Side chains at the interface of a minibinder and a histidine kinase

The target is a histidine kinase, or possibly one domain of it, from unclassified Deltaproteobacteria. Its site combines a largely hydrophobic helical surface with the N-terminal segment and nearby loops.

Target sequence: MVDSLDVIIVDDDPVVCNVIAMMIKLFYSWGQVYTFTKAEEAVSFCRKRKSSLAIFVLDVFLEEETGFGFLEAIVDRYPLAYQDTIIVTGNVSEDVINMCVASNITYLIEKPIRPYTLQMAVRAIVAKYIKFAKKILQDPVLAKSIDAF

Starting minibinder, 92 residues: NKRAAIRLAFRILAVILNILKKYVEENGDDEDVEMAEEAAEAFDKFDEEKLEELLDDEDIDDEEFEERIAELADDPNFQIFLKFLRYFARKR

The predicted pose of the binder on its target:
Amino acid sequence: MVDSLDVIIVDDDPVVCNVIAMMIKLFYSWGQVYTFTKAEEAVSFCRKRKSSLAIFVLDVFLEEETGFGFLEAIVDRYPLAYQDTIIVTGNVSEDVINMCVASNITYLIEKPIRPYTLQMAVRAIVAKYIKFAKKILQDPVLAKSIDAF
Amino acid sequence: NKRAAIRLAFRILAVILNILKKYVEENGDDEDVEMAEEAAEAFDKFDEEKLEELLDDEDIDDEEFEERIAELADDPNFQIFLKFLRYFARKR
């Protein structure tokens, strides 16, 4: 069975979780959408999954930790977690920007979340996977192609 | 860790196959859909019957592992999967 590319949403506000999930479900057909209001529950879910790939949509400021702390807790199981993350924040600050740059997180969205902006970020992550496939087809030794990803 | 890198590469390929399969189901003709289904089935057989068994074999050293991986490149099911990916790359 081919793997799905699931979307995992973590935000302590359940209304925000539901809105993000609805926005994604309008166009996203390559996996399931999961929401969590507690980072600990999201970490446990992620660590129990067989898949090691997912798109993450994370609030920066969670009640018990940050979205960056969540990523650090799962990166041993999800090696592309930082690349496949969309950070969402109510307040874009120099500190948040610096943490994204240091972590190689490309996608930062300020609340309130516009559906168009979220959709473009998700599609850009998916497009990265398609580009990786083209590189692999040019080199049948698959391990060499991972470094280019 | 070479095993981890190869496991990651194949998980990425599995995701890509799922994306392409769904794209073809929405936009392709019946022949394209049949090719995508054949590729998905072939990849699943290759993954379950050959690849996961090799990746889980902790008793072999790195040299034997690399030899075994190179042999898997010629596996008929893996070749069916690659043919589908090449077909799609040309069509686009």

The binder's first helix supplies most of the starting interface, while helix 2 meets the target's N-terminus and helix 4 touches its helical surface. All structures and binding effects here are computed, not measured. Each trial alters the working design, meaning the best one so far.

How does L8F/K22E rate as a change to the starting binder? It is most likely harmful to predicted binding, and is dropped. In helix 1, Leu8 rests against the target's Pro79 and Leu80, while Lys22 lies on target Trp30 and hydrogen bonds to the Ser29 backbone. The variant cannot be placed reliably. Phenylalanine may crowd the loop, and glutamate cannot donate lysine's hydrogen bond, but neither effect is isolated.

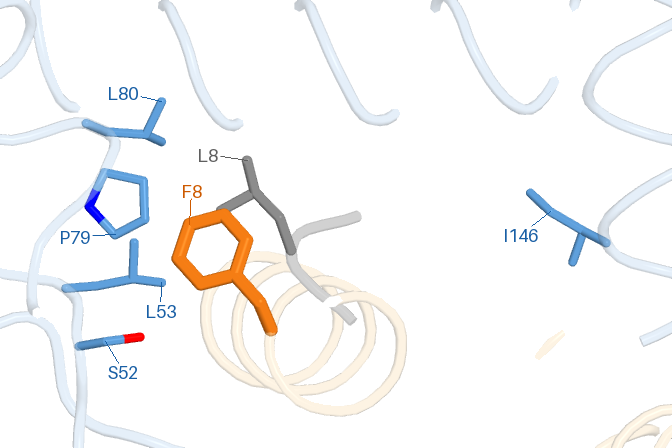
L8F beside target Leu53, Pro79 and Leu80, with the old side chain gray, the new one orange and target residues blue. Each close-up shows one of several predicted models, with close polar atoms joined by dashes; a bond that most other predictions lack is treated as absent in the text.

Does the A9S/R11Q variant retain less affinity than the working design? No, it is predicted to hold more, and both helix 1 substitutions are kept. Ser9 touches target Ile146 as alanine did. Gln11 gives up arginine's salt bridge to target Asp3, stays against Leu53 and reaches Met1. The binder shifts, and its Asp47 gains a hydrogen bond to the Met1 backbone. This arrangement may be worth more than the salt bridge.

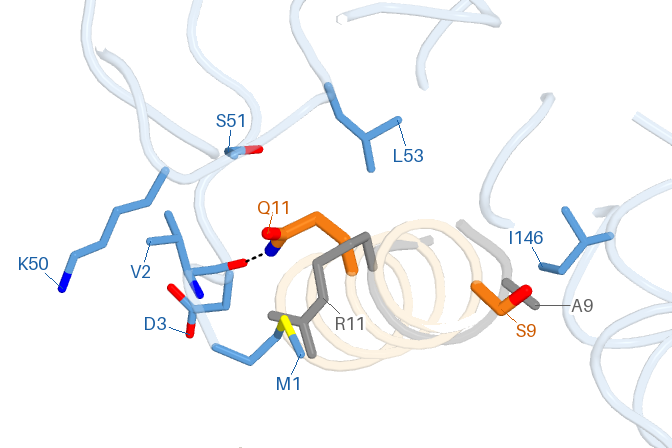
R11Q and A9S with target Met1, Asp3, Leu53 and Ile146.

Does the R7I/A14G variant lose affinity? Yes, a loss is predicted, so it is set aside. In helix 1, Arg7 only grazes target Met1, and Ile7 finds no lasting partner. Ala14 sits against target Met1 and Asp3, whereas Gly14 hardly reaches Asp3, and the binder moves. Glycine removes a packing methyl group and tends to destabilize helices, either of which could contribute.

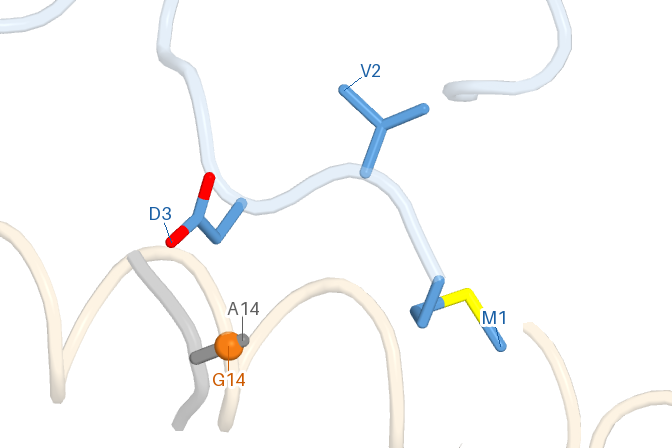
A14G beside target Met1, Val2 and Asp3.

True or false: does N18D/R86V bind less tightly than the working design? True, its modelled binding is far weaker, and it is discarded. Asn18 in helix 1 hydrogen bonds to the backbone of target Asp3 and Trp30, and Arg86 in helix 4 leans on target Leu137. No dependable arrangement emerges for the variant. Aspartate lacks the amide donor and puts negative charge beside Asp3, a plausible cause, though Val86 may share the blame.

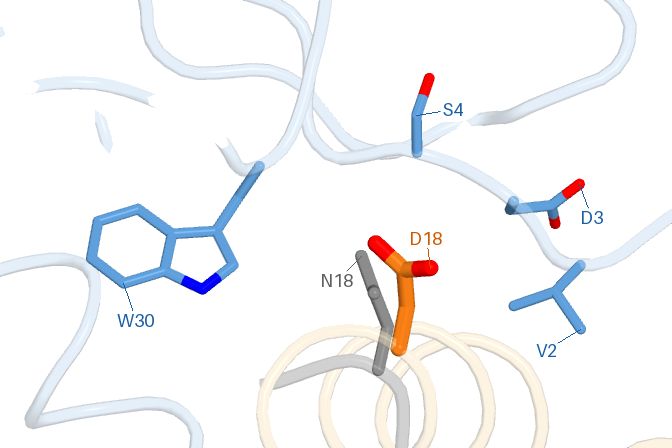
N18D near target Asp3 and Trp30.

Is L8M/Q11T likely to hurt the interaction? Yes, it is expected to hurt badly and is not adopted. Met8 keeps leucine's contacts with target Leu53 and Pro79. Thr11 retains Leu53 but loses target Met1, and the binder repositions. A short, beta-branched threonine may suit neither the reach required nor the helix, although its effect cannot be separated from methionine's.

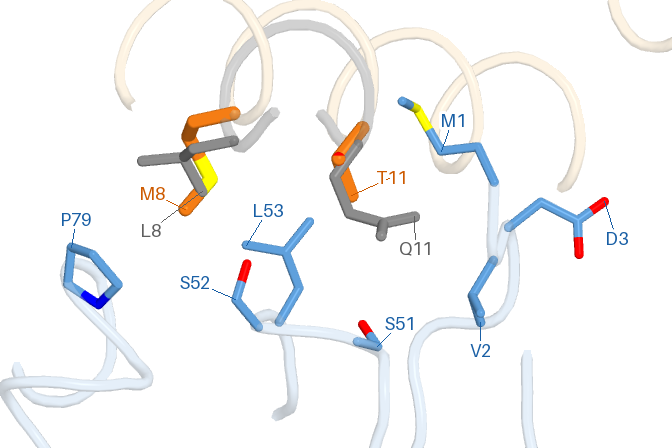
Q11T and L8M with target Met1, Leu53 and Pro79.

How does L13A/I16L rate as a modification? It is very harmful in the prediction, and the working design stands. In the middle of helix 1, Leu13 meets target Ile136 and Leu142, while Ile16 meets Tyr129, Phe132 and Ala133. The variant has no trustworthy placement. Alanine probably leaves this hydrophobic surface poorly covered, and leucine's different branching may also disturb the fit.

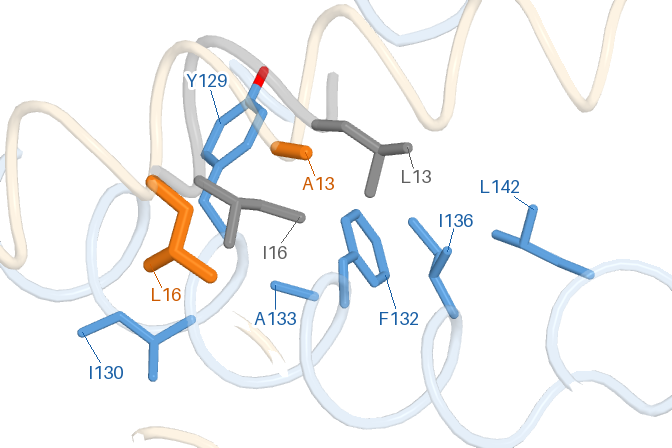
I16L and L13A with target Tyr129, Phe132, Ala133, Ile136 and Leu142.

Does Q11E/I16V retain less affinity than the working design? No, its computed affinity is higher, and both substitutions carry forward. Glu11 keeps target Met1 and Leu53 and adds hydrogen bonds to the side chain and backbone of Ser52. The smaller Val16 holds target Tyr129 and Ala133 but releases Phe132, and binder Asn18 loses its bond to Trp30. Carboxylates are good hydrogen bond acceptors, so the Ser52 bonds plausibly outweigh these losses.

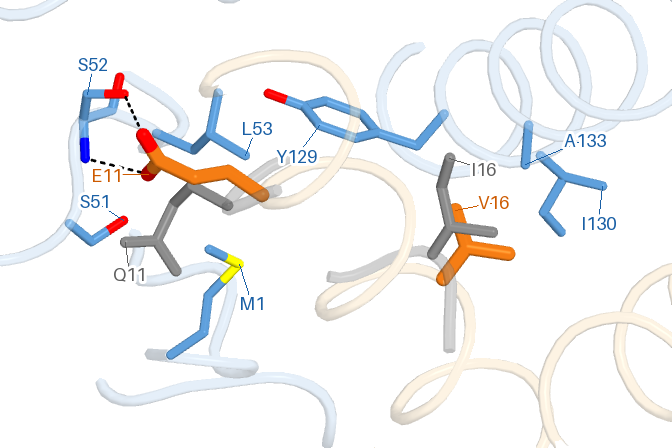
Q11E and I16V with target Ser52, Leu53, Tyr129 and Ala133.

Does A14S/L85I lose affinity? No, predicted affinity is about the same, leaving the working design unchanged. Ser14 keeps alanine's contacts and adds a hydrogen bond to the target's Val2 backbone, while Ile85 in helix 4 meets target Leu137 as leucine did. The new bond may only repay the cost of taking a hydroxyl out of water.

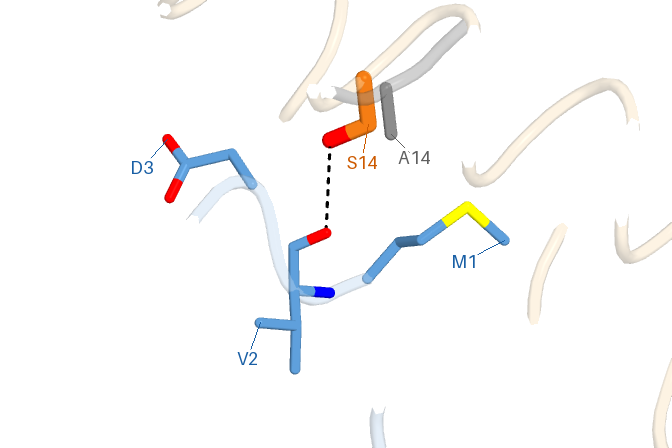
A14S beside target Met1, Val2 and Asp3.

Is it true that V15N/N18R binds less tightly than the working design? Yes, far less tightly in the model, so it is rejected. Val15 in helix 1 nestles against target Asp3 and Leu5, whereas Asn15 trades the Leu5 packing for a backbone hydrogen bond. Arg18 keeps the bond to Asp3 and adds contact with target Trp30. Lost hydrophobic packing or arginine's bulk may outweigh these additions.

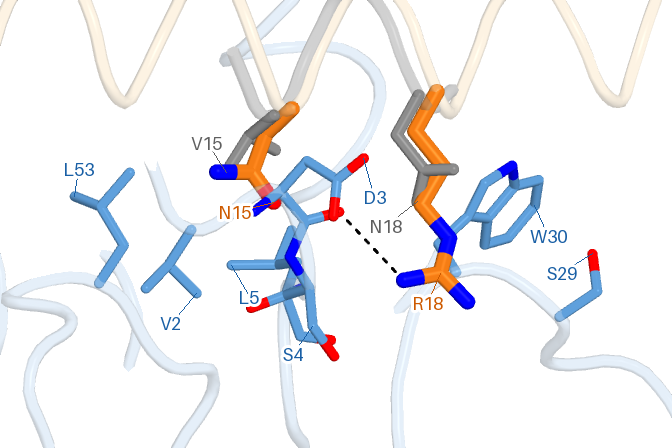
V15N and N18R with target Asp3, Leu5 and Trp30.

Would A14Y/R86N hurt the interaction? No, predicted binding stays roughly level, and the pair is not taken up. Tyr14 adds target Val2 to alanine's contacts, while Asn86 largely withdraws from target Leu137. Position 14 apparently has room for a ring, though a gain and a loss could be cancelling.

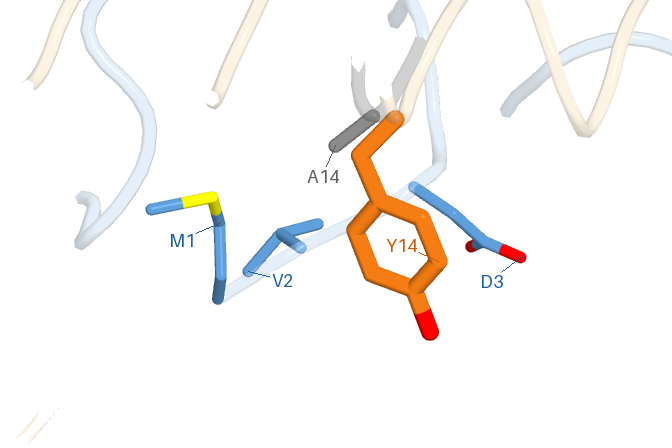
A14Y beside target Met1, Val2 and Asp3.

How should F43I/E52L be rated? It is strongly harmful to computed binding and is dropped. In helix 2, Phe43 lies against target Met1 and Glu52 brushes it, but neither replacement keeps a stable target contact. Binder Glu11 and Asp47 also lose Met1. Despite new contacts elsewhere, opening up the enclosure around this methionine seems costly.

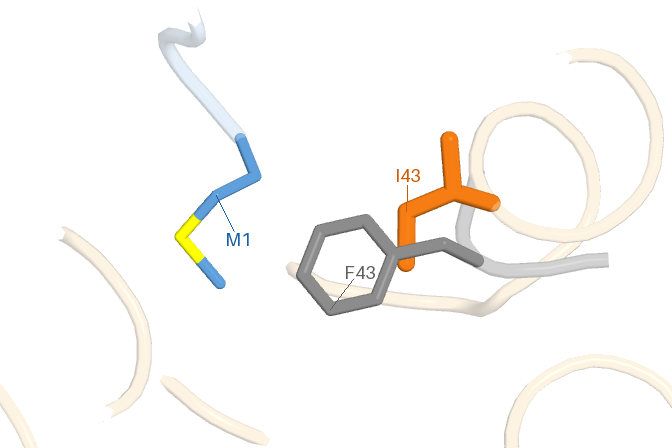
F43I near target Met1.

Does E11R/R86H retain less affinity than the working design? Yes, it is predicted to retain less and is not kept. Arg11 restores the salt bridge to target Asp3 but forfeits the Ser52 bonds, while position 86 moves from target Leu137 to Ile146. The binder shifts, and its Ala14 and Asp47 leave Met1. Again, the salt bridge appears to accompany a poorer overall fit.

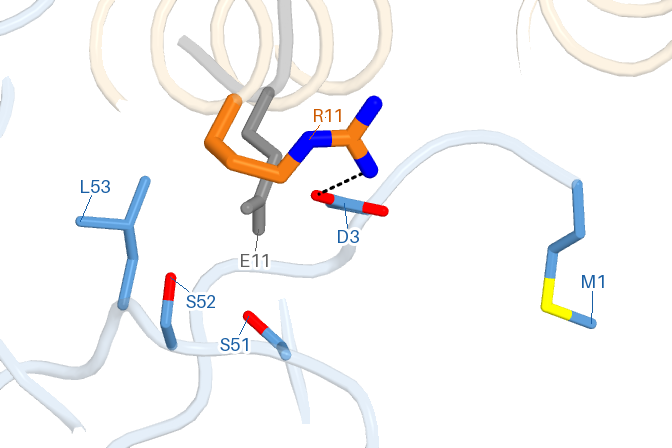
E11R with target Met1, Asp3, Ser52 and Leu53.

Does F10W/L55Y lose affinity? Yes, modelled affinity falls, and the working design stays. Phe10 in helix 1 contacts target Met1, whereas Trp10 contacts Leu142 instead. In helix 2, Tyr55 loses leucine's faint touch on Met1. Both larger rings give up the methionine, which may explain the decline.

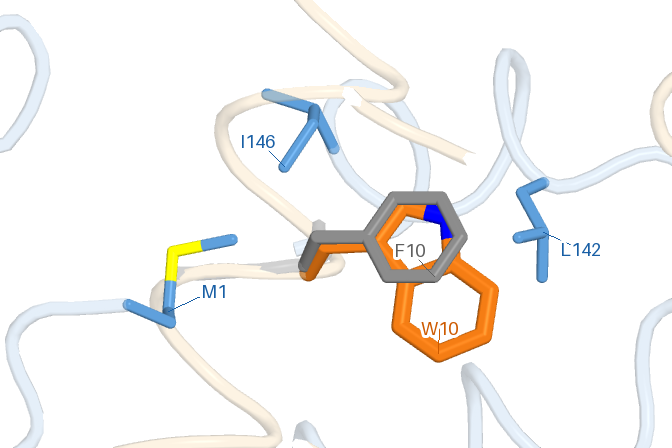
F10W with target Met1, Leu142 and Ile146.

True or false: does F10L/E11S bind less tightly than the working design? True, according to the prediction, so it is set aside. Leu10 has no persistent target contact, and Ser11 keeps target Leu53 but loses Met1 and Ser52. Binder Asp47 also loses its bond to Met1. Both replacements are probably too short to do their predecessors' work.

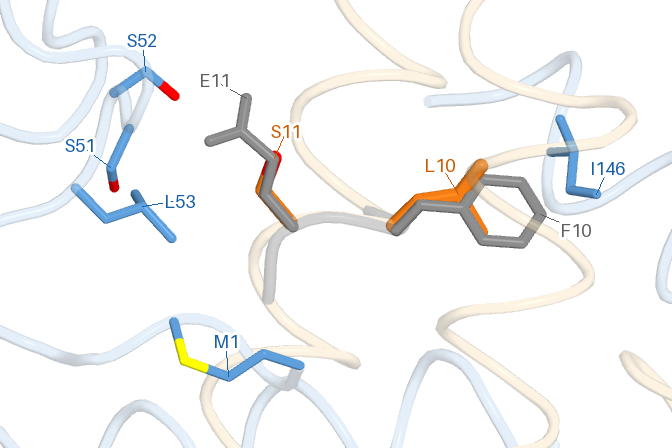
E11S and F10L with target Met1, Ser52 and Leu53.

Is L8E/F43W likely to harm the interaction? Yes, weaker binding is expected, and neither substitution is kept. Leu8 sits against target Leu53 and Pro79, while Glu8 only skims Pro79 and Leu80. Trp43 preserves contact with target Met1. A charge facing a nonpolar patch is the likelier problem, although tryptophan is not tested alone.

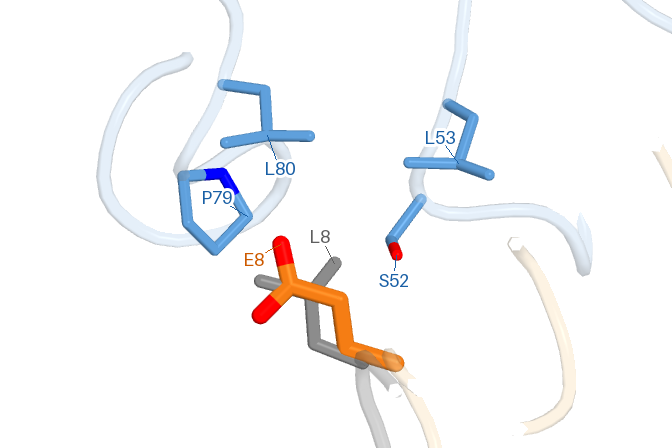
L8E near target Leu53, Pro79 and Leu80.

How does A89L/R92H rate as a modification? It is most likely beneficial to predicted binding, and both substitutions are kept. In helix 4, Ala89 touches target Lys134 and hydrogen bonds to it through the binder's backbone. Leu89 loses that bond but covers both Ala133 and Lys134. At the binder's C-terminus, Arg92 rests on target Ile130, whereas His92 merely grazes Lys134. Leucine's added nonpolar surface is a plausible source of the gain, though the pair is not separated.

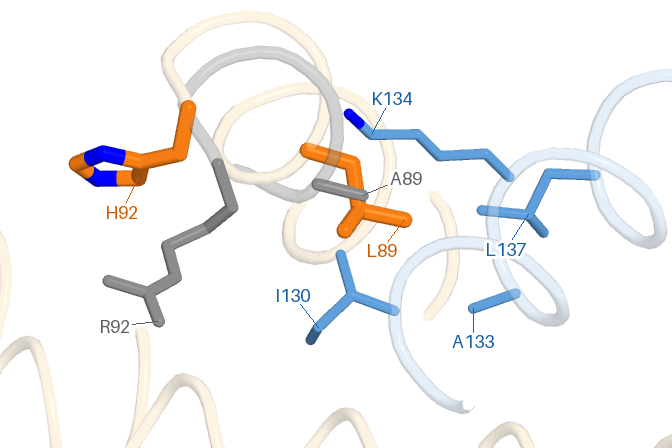
A89L and R92H with target Ile130, Ala133 and Lys134.

The best design overall carries A9S/R11E/I16V/A89L/R92H. It is predicted to bind far better than the start, with a confidently modelled interface.

Final sequence: NKRAAIRLSFEILAVVLNILKKYVEENGDDEDVEMAEEAAEAFDKFDEEKLEELLDDEDIDDEEFEERIAELADDPNFQIFLKFLRYFLRKH

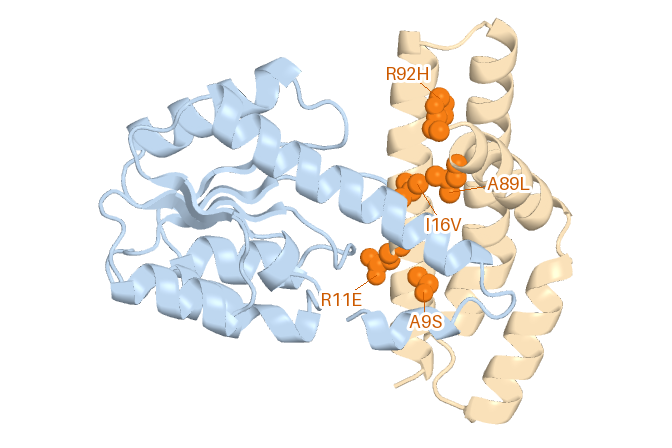
The final complex, with the target pale blue, the binder pale orange and side chains that differ from the start as orange spheres.

The predictions favor a binder whose first helix presents a hydrophobic face: Leu8 toward target Leu53, Val15 toward Leu5, Ile19 toward Trp30, and binder Ile12, Leu13 and Val16 along the target helix from Tyr129 to Leu137. Aliphatic side chains at binder positions 85 and 89 extend that cover. They also favor surrounding target Met1 with the binder's Phe10, Ala14, Phe43 and Asp47, with serine or tyrosine apparently tolerated at 14. The preferred polar residues are Glu11, bonded to target Ser52, and Asn18, bonded to the Asp3 backbone, with Lys22 lying on target Trp30.

Because substitutions come in pairs, the cautions are inferences. The predictions disfavor arginine or short side chains at binder position 11, negative charge at 8 or 18, a polar residue at 15, trimming 13 or 14, and changes that uncover target Met1. An added hydrogen bond or salt bridge seems worthwhile only when the surrounding packing largely survives.